# Substitutions in a nanobody against SKA complex subunit 1

The starting design was a 116-residue nanobody (VHH), modelled with its second complementarity-determining region (CDR2) lying across helices, strands and loops of SKA complex subunit 1 from Amniota.

Target sequence, possibly a single domain of the protein: MRGRLTLAQINTTLQALHAAAASKYKILHQNPKSMPTAVCSLYHRFQEEETKETKGEIFVVEADLKEFTQLKMDKRFHTILNVLRHCQRVREVRGGRLVRYVLC

Starting nanobody: EVQLVESGGGLVQAGGSLGLSCSASGLTVSDAMEGWYRQAPGKQREFVARITSYGLIRYADTVKGRFTISRDNAKNTVYLQMNSLKPEDTAVYYCSSRDRANRDYWGQGTLVTVSS

All structures and changes in binding were computed, and none was checked by measurement. Residues are numbered sequentially along each chain, not by an antibody scheme.

In CDR2, Arg58 reached five target residues, while Thr52, Tyr54 and Leu56 together covered the target's His18, Ala22 and Ile58. Nanobody Phe47 and Arg50 rested on target Gly56, and nanobody Ile57, Tyr59 and Lys64 gathered around target His29. Framework Asp61 hydrogen-bonded to target Gln47. In CDR3, Arg98 formed a salt bridge with target Glu57 but also lay near the like charge of target Arg91.

## p.Asn102Leu

Asn102, in CDR3, only grazed the target's Gln88 and Cys104. After p.Asn102Leu, predicted binding to the target was reduced relative to the starting design. The mutant could not be placed reliably on the target, so no contacts were available to explain the loss. Asparagine was kept.

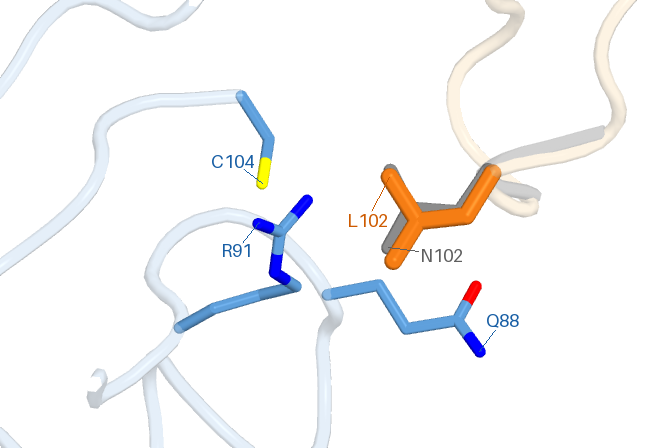
The p.Asn102Leu mutant laid onto the earlier pose, with the old side chain in gray, the new one in orange and target Gln88, Arg91 and Cys104 in blue. These views use one predicted model apiece and draw its polar contacts as dashes; the description keeps to bonds found in a majority of the models.

## p.Met33Leu

Met33, in CDR1, packed against the target's Cys104. The predicted interface for p.Met33Leu was better than that of the starting design, and this mutant became the best design so far.

Leu33 made no consistent contact with the target in this model, although nanobody Lys64 gained a hydrogen bond to the backbone of target Gln30. Leucine is less flexible than methionine and may have helped the nanobody settle, but the local contacts did not explain the gain.

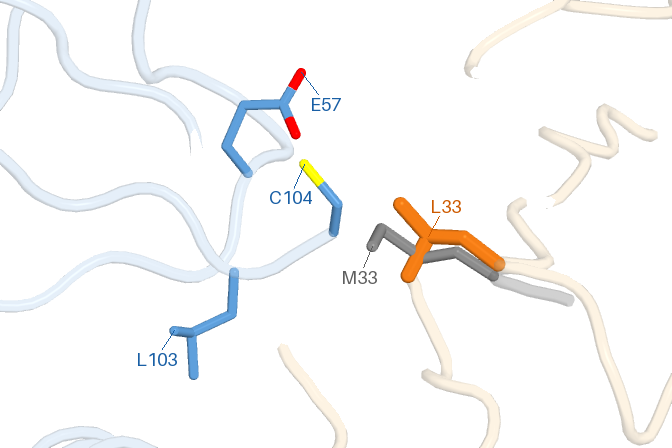
The p.Met33Leu site with target Glu57, Leu103 and Cys104.

## p.Arg58Glu

Nanobody Arg58 packed against target Tyr25 and Ile58, formed a salt bridge with Glu50, and hydrogen-bonded to the target backbone at Thr54 and Glu57. Modelled engagement of the target by the p.Arg58Glu mutant waned sharply, and the substitution was discarded.

No dependable pose emerged. Glutamate is shorter than arginine, cannot donate the same hydrogen bonds and shares the charge of target Glu50, so several interactions were probably lost at once.

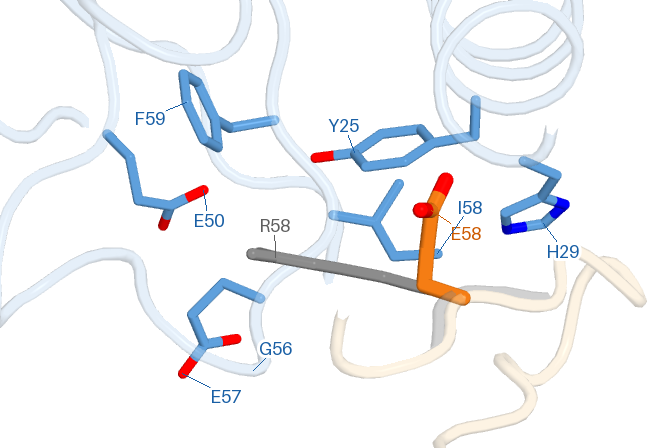
The p.Arg58Glu mutant laid onto the earlier pose, near target Tyr25, Glu50, Glu57 and Ile58.

## p.Arg50Ser

Arg50, at the start of CDR2, lay against target Gly56 and hydrogen-bonded to its backbone. The prediction for p.Arg50Ser was that binding was far down, so arginine stayed.

The mutant's position on the target was uncertain. Glycine leaves its backbone accessible, and serine may have been too small to cover this patch of the target as arginine had.

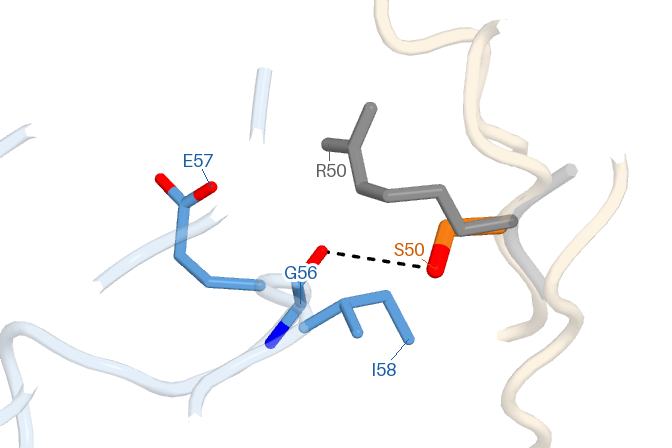
The p.Arg50Ser site with target Gly56, Glu57 and Ile58.

## p.Tyr54Asn

In the best design so far, Tyr54 of CDR2 leaned on His18 in a target helix. Predicted binding after p.Tyr54Asn was greatly reduced, and the substitution was not kept.

The model gave no trustworthy arrangement of the complex. A small polar amide was probably a poor replacement for the broad nonpolar surface that tyrosine had offered the histidine ring.

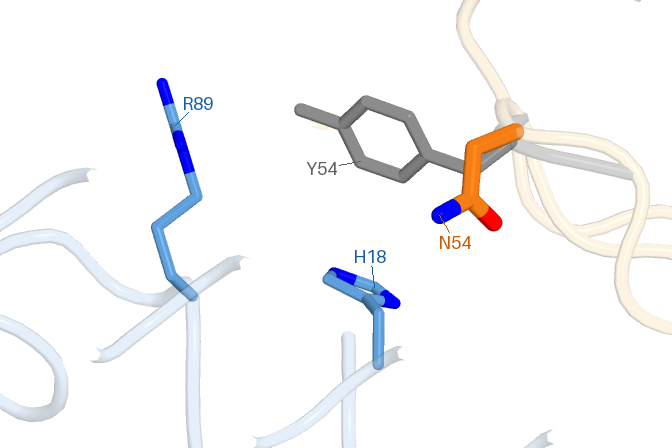
The p.Tyr54Asn mutant laid onto the earlier pose, beside target His18 and Arg89.

## p.Arg50Lys

This substitution kept a positive charge where nanobody Arg50 met the backbone of target Gly56. The computed interface for p.Arg50Lys was far worse than that of the best design so far, which remained in place.

The mutant had no well-defined pose. Charge alone was apparently insufficient, perhaps because lysine lacks the flat guanidinium group with which arginine can pack and donate hydrogen bonds at the same time.

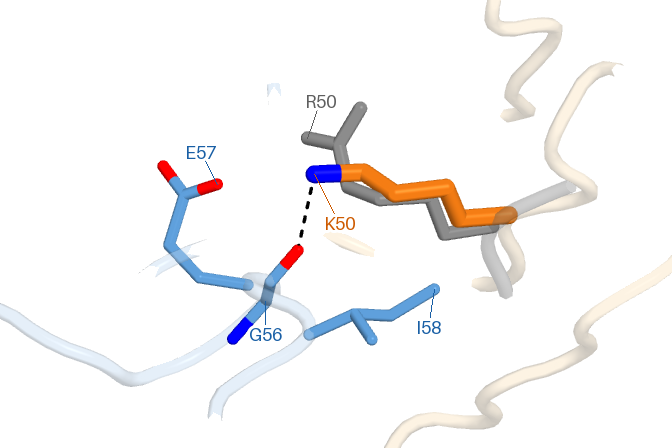
The p.Arg50Lys site with target Gly56, Glu57 and Ile58.

## p.Arg58Trp

Tryptophan brought a large aromatic surface to the site where nanobody Arg58 combined polar bonds with packing against target Tyr25 and Ile58. Predicted engagement by the p.Arg58Trp mutant fell steeply, and arginine was retained.

New contacts could not be assigned with confidence. The rigid, uncharged indole could not have replaced the salt bridge to target Glu50, and it may also have fitted poorly in a space occupied by a flexible chain.

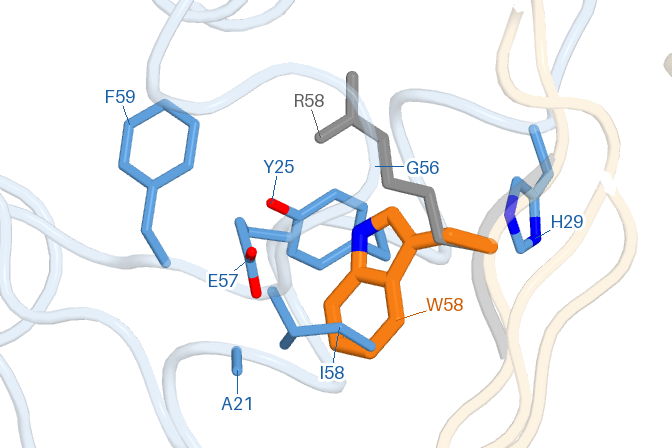
The p.Arg58Trp mutant laid onto the earlier pose, among target Ala21, Tyr25, His29 and Ile58.

## p.Arg58Tyr

Tyrosine offered a smaller ring and a hydroxyl where nanobody Arg58 touched target Tyr25 and bonded to the target's Glu50, Thr54 and Glu57. For p.Arg58Tyr, the computed call was that binding was down by a wide margin, and the mutant was set aside.

Again no reliable pose was found. Together with the glutamate and tryptophan results, this suggested that the site depended on arginine's combination of reach, positive charge and hydrogen-bond donors.

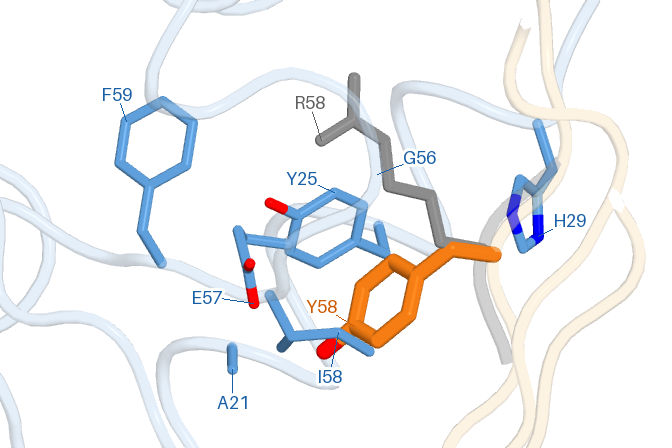
The p.Arg58Tyr mutant laid onto the earlier pose, among target Tyr25, Gly56, Glu57 and Ile58.

## p.Asn102Leu in the Leu33 background

With Leu33 in the nanobody, Asn102 lightly brushed the target's Arg91 and Cys104. Binding after p.Asn102Leu was again predicted to be reduced, and asparagine stayed.

This time the contacts could be read. Leu102 packed against target Gln88 and Cys104, but nanobody Lys64 lost its hydrogen bond to the backbone of target Gln30. The added packing may have shifted the nanobody at the expense of another part of the interface.

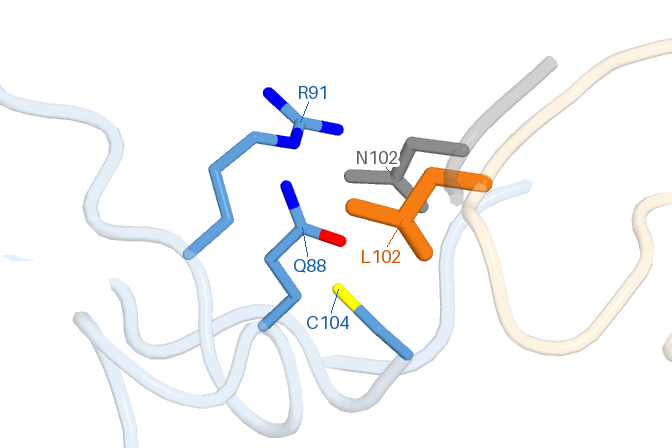
The p.Asn102Leu site with target Gln88, Arg91 and Cys104.

## p.Tyr59Asn

Tyr59, in CDR2, rested against the target's His29. The modelled interface for p.Tyr59Asn was worse than that of the best design so far, so tyrosine was kept.

Asn59 made a hydrogen bond through its backbone to target His29 but no longer packed against it. The loss of ring contact was the likely cost.

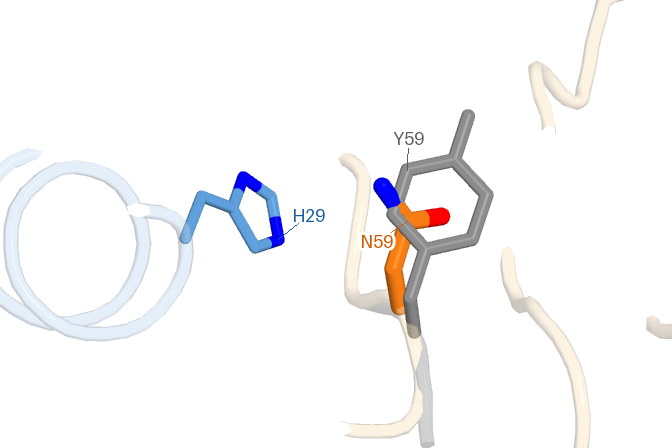
The p.Tyr59Asn site with target His29.

## p.Thr52Ile

Thr52, in CDR2, touched Ile58 on a target strand. Predicted engagement of the target by the p.Thr52Ile mutant intensified, and the substitution joined p.Met33Leu in the best design so far.

Ile52 packed against both Ile58 and Leu103 of the target. Nearby, nanobody Leu56 exchanged contact with target Ala21 for His18, and nanobody Arg58 gained packing against target Gly56. Isoleucine keeps threonine's branched shape but replaces its hydroxyl with an ethyl group, which probably suited the two aliphatic target side chains.

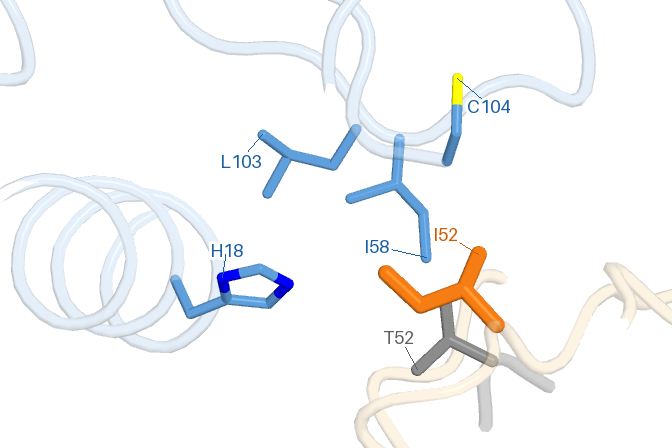
The p.Thr52Ile site with target His18, Ile58, Leu103 and Cys104.

## p.Tyr54Leu

Nanobody Tyr54 now contacted both Leu14 and His18 of the target. The prediction for p.Tyr54Leu was that binding was up, and this substitution was also carried forward.

Leu54 packed against target His18 alone, so added contacts did not account for the improvement. Set beside the asparagine mutant, made in an earlier background, the result suggested that this position benefited from nonpolar bulk but did not need an aromatic ring.

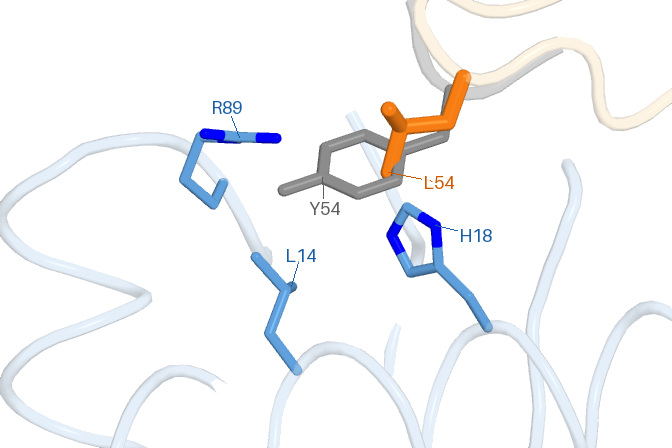
The p.Tyr54Leu site with target Leu14, His18 and Arg89.

## p.Tyr59Phe

At this stage, nanobody Tyr59 packed against target His29 and also hydrogen-bonded to it through its own backbone. Predicted binding after p.Tyr59Phe was essentially unchanged, and the best design so far kept tyrosine.

Phe59 preserved both interactions, while nanobody Leu54 picked up contact with target Leu14. Since phenylalanine was tolerated and asparagine had been costly, the ring appeared to matter more than the hydroxyl.

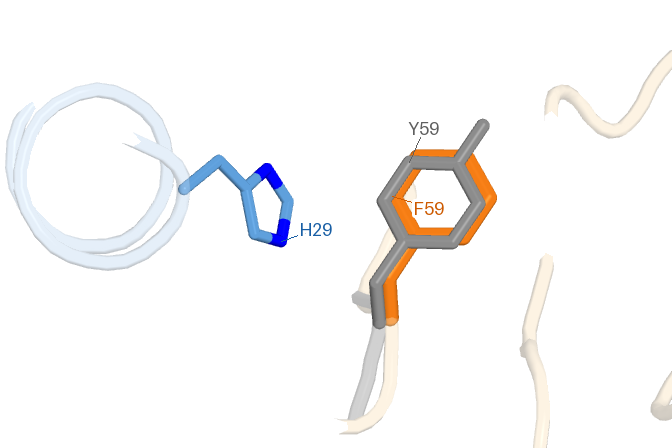
The p.Tyr59Phe site with target His29.

## p.Leu56Phe

Leu56, in CDR2, sat between His18 and Ala22 on a target helix and Ile58 on a target strand. The predicted interface for p.Leu56Phe was far worse than that of the best design so far, and leucine remained.

The mutant could not be positioned with any certainty. Both side chains are hydrophobic, so size and shape were the likely causes: the larger, flat ring may not have fitted between helix and strand.

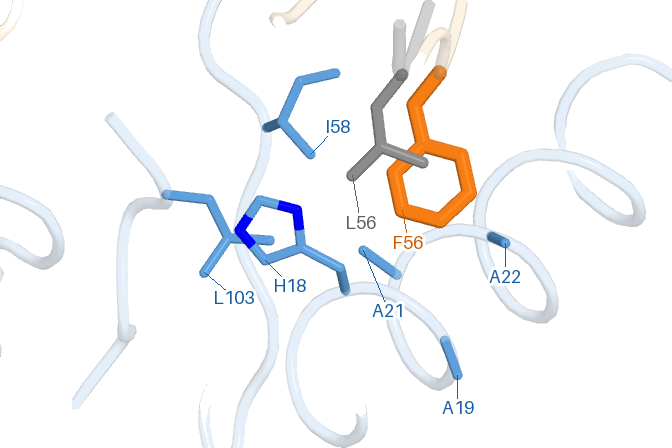
The p.Leu56Phe site with target His18, Ala21, Ala22 and Ile58.

## p.Arg58Glu in the Leu33, Ile52 and Leu54 background

Nanobody Arg58 now packed against target Tyr25, Gly56 and Ile58, with its salt bridge and its hydrogen bonds to the target backbone intact. Computed engagement by the p.Arg58Glu mutant again dropped sharply, and arginine was kept.

As before, no credible pose resulted. The gains elsewhere in CDR2 apparently could not offset reversing the charge at this position.

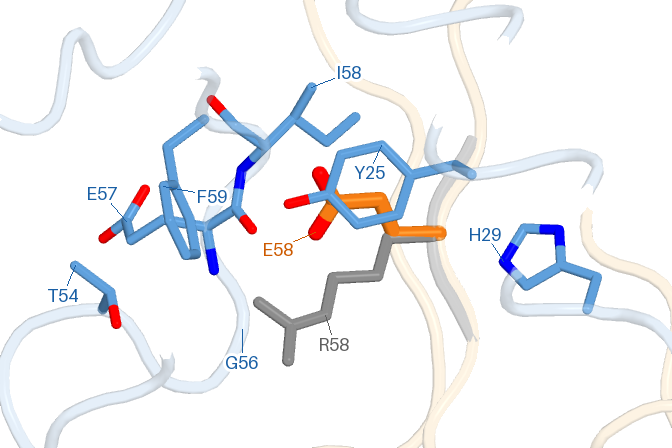
The p.Arg58Glu mutant laid onto the earlier pose, near target Tyr25, Thr54, Glu57 and Ile58.

## p.Arg50Thr

Nanobody Arg50 still covered target Gly56 and hydrogen-bonded to its backbone. The call for p.Arg50Thr was that predicted binding was down, and the substitution was not adopted.

Thr50 kept both kinds of contact with target Gly56. Nanobody Ser53 gained a hydrogen bond to the backbone of target Cys104, while nanobody Leu33 lost the packing it had by then acquired against that residue. The shorter side chain may have altered how the nanobody was seated. The loss was milder than with serine or lysine, but the background differed, so threonine itself could not be credited.

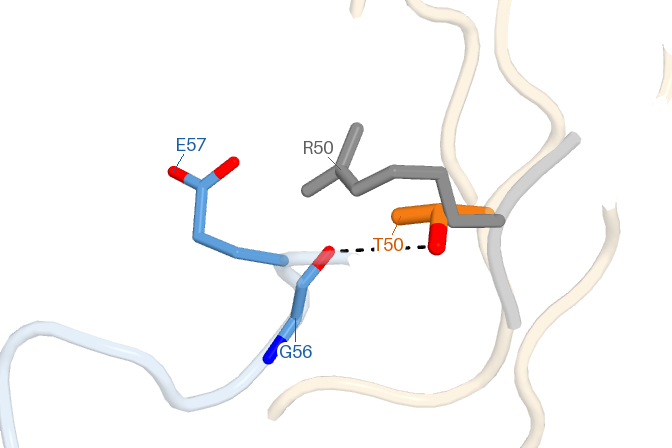
The p.Arg50Thr site with target Gly56 and Glu57.

## The resulting nanobody

The best design overall was p.Met33Leu + p.Thr52Ile + p.Tyr54Leu. Its predicted binding was far better than that of the starting design, and its interface was modelled with moderate confidence.

Final sequence: EVQLVESGGGLVQAGGSLGLSCSASGLTVSDALEGWYRQAPGKQREFVARIISLGLIRYADTVKGRFTISRDNAKNTVYLQMNSLKPEDTAVYYCSSRDRANRDYWGQGTLVTVSS

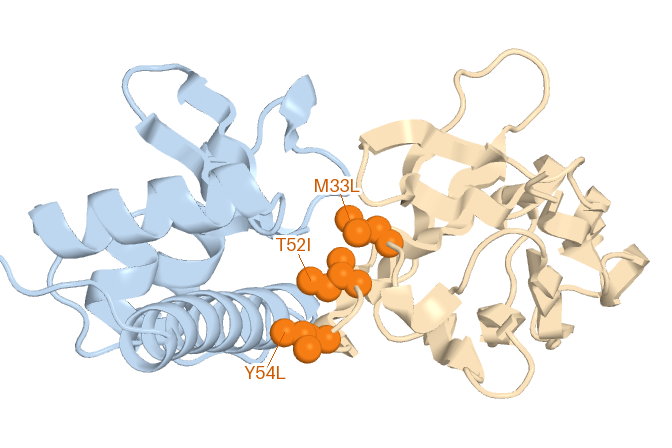
The whole final complex, with the target in pale blue, the nanobody in pale orange and the side chains changed by p.Met33Leu + p.Thr52Ile + p.Tyr54Leu as orange spheres.

## What the target asked of a binder

The predictions favored an interface carried by CDR2, with two arginines as polar anchors. Binder Arg58 paired with target Glu50 and bonded to the target backbone at Thr54 and Glu57, while binder Arg50 covered target Gly56. Every replacement tried at either position lowered predicted binding.

Beside these anchors, the models favored medium-sized aliphatic side chains: binder Ile52 against target Ile58 and Leu103, binder Leu54 against target His18, and binder Leu56 between helix and strand. Binder position 59 was best served by an aromatic ring against target His29, with or without a hydroxyl. Leucine was preferred to methionine at binder position 33, for less clear reasons. The binder's Phe47, Asp61, Lys64 and Arg98 supplied further contacts but were never varied.

The predictions argued against acidic or aromatic residues at binder position 58, serine, threonine or lysine at 50, asparagine at 54 or 59, phenylalanine at 56, and leucine at the peripheral position 102.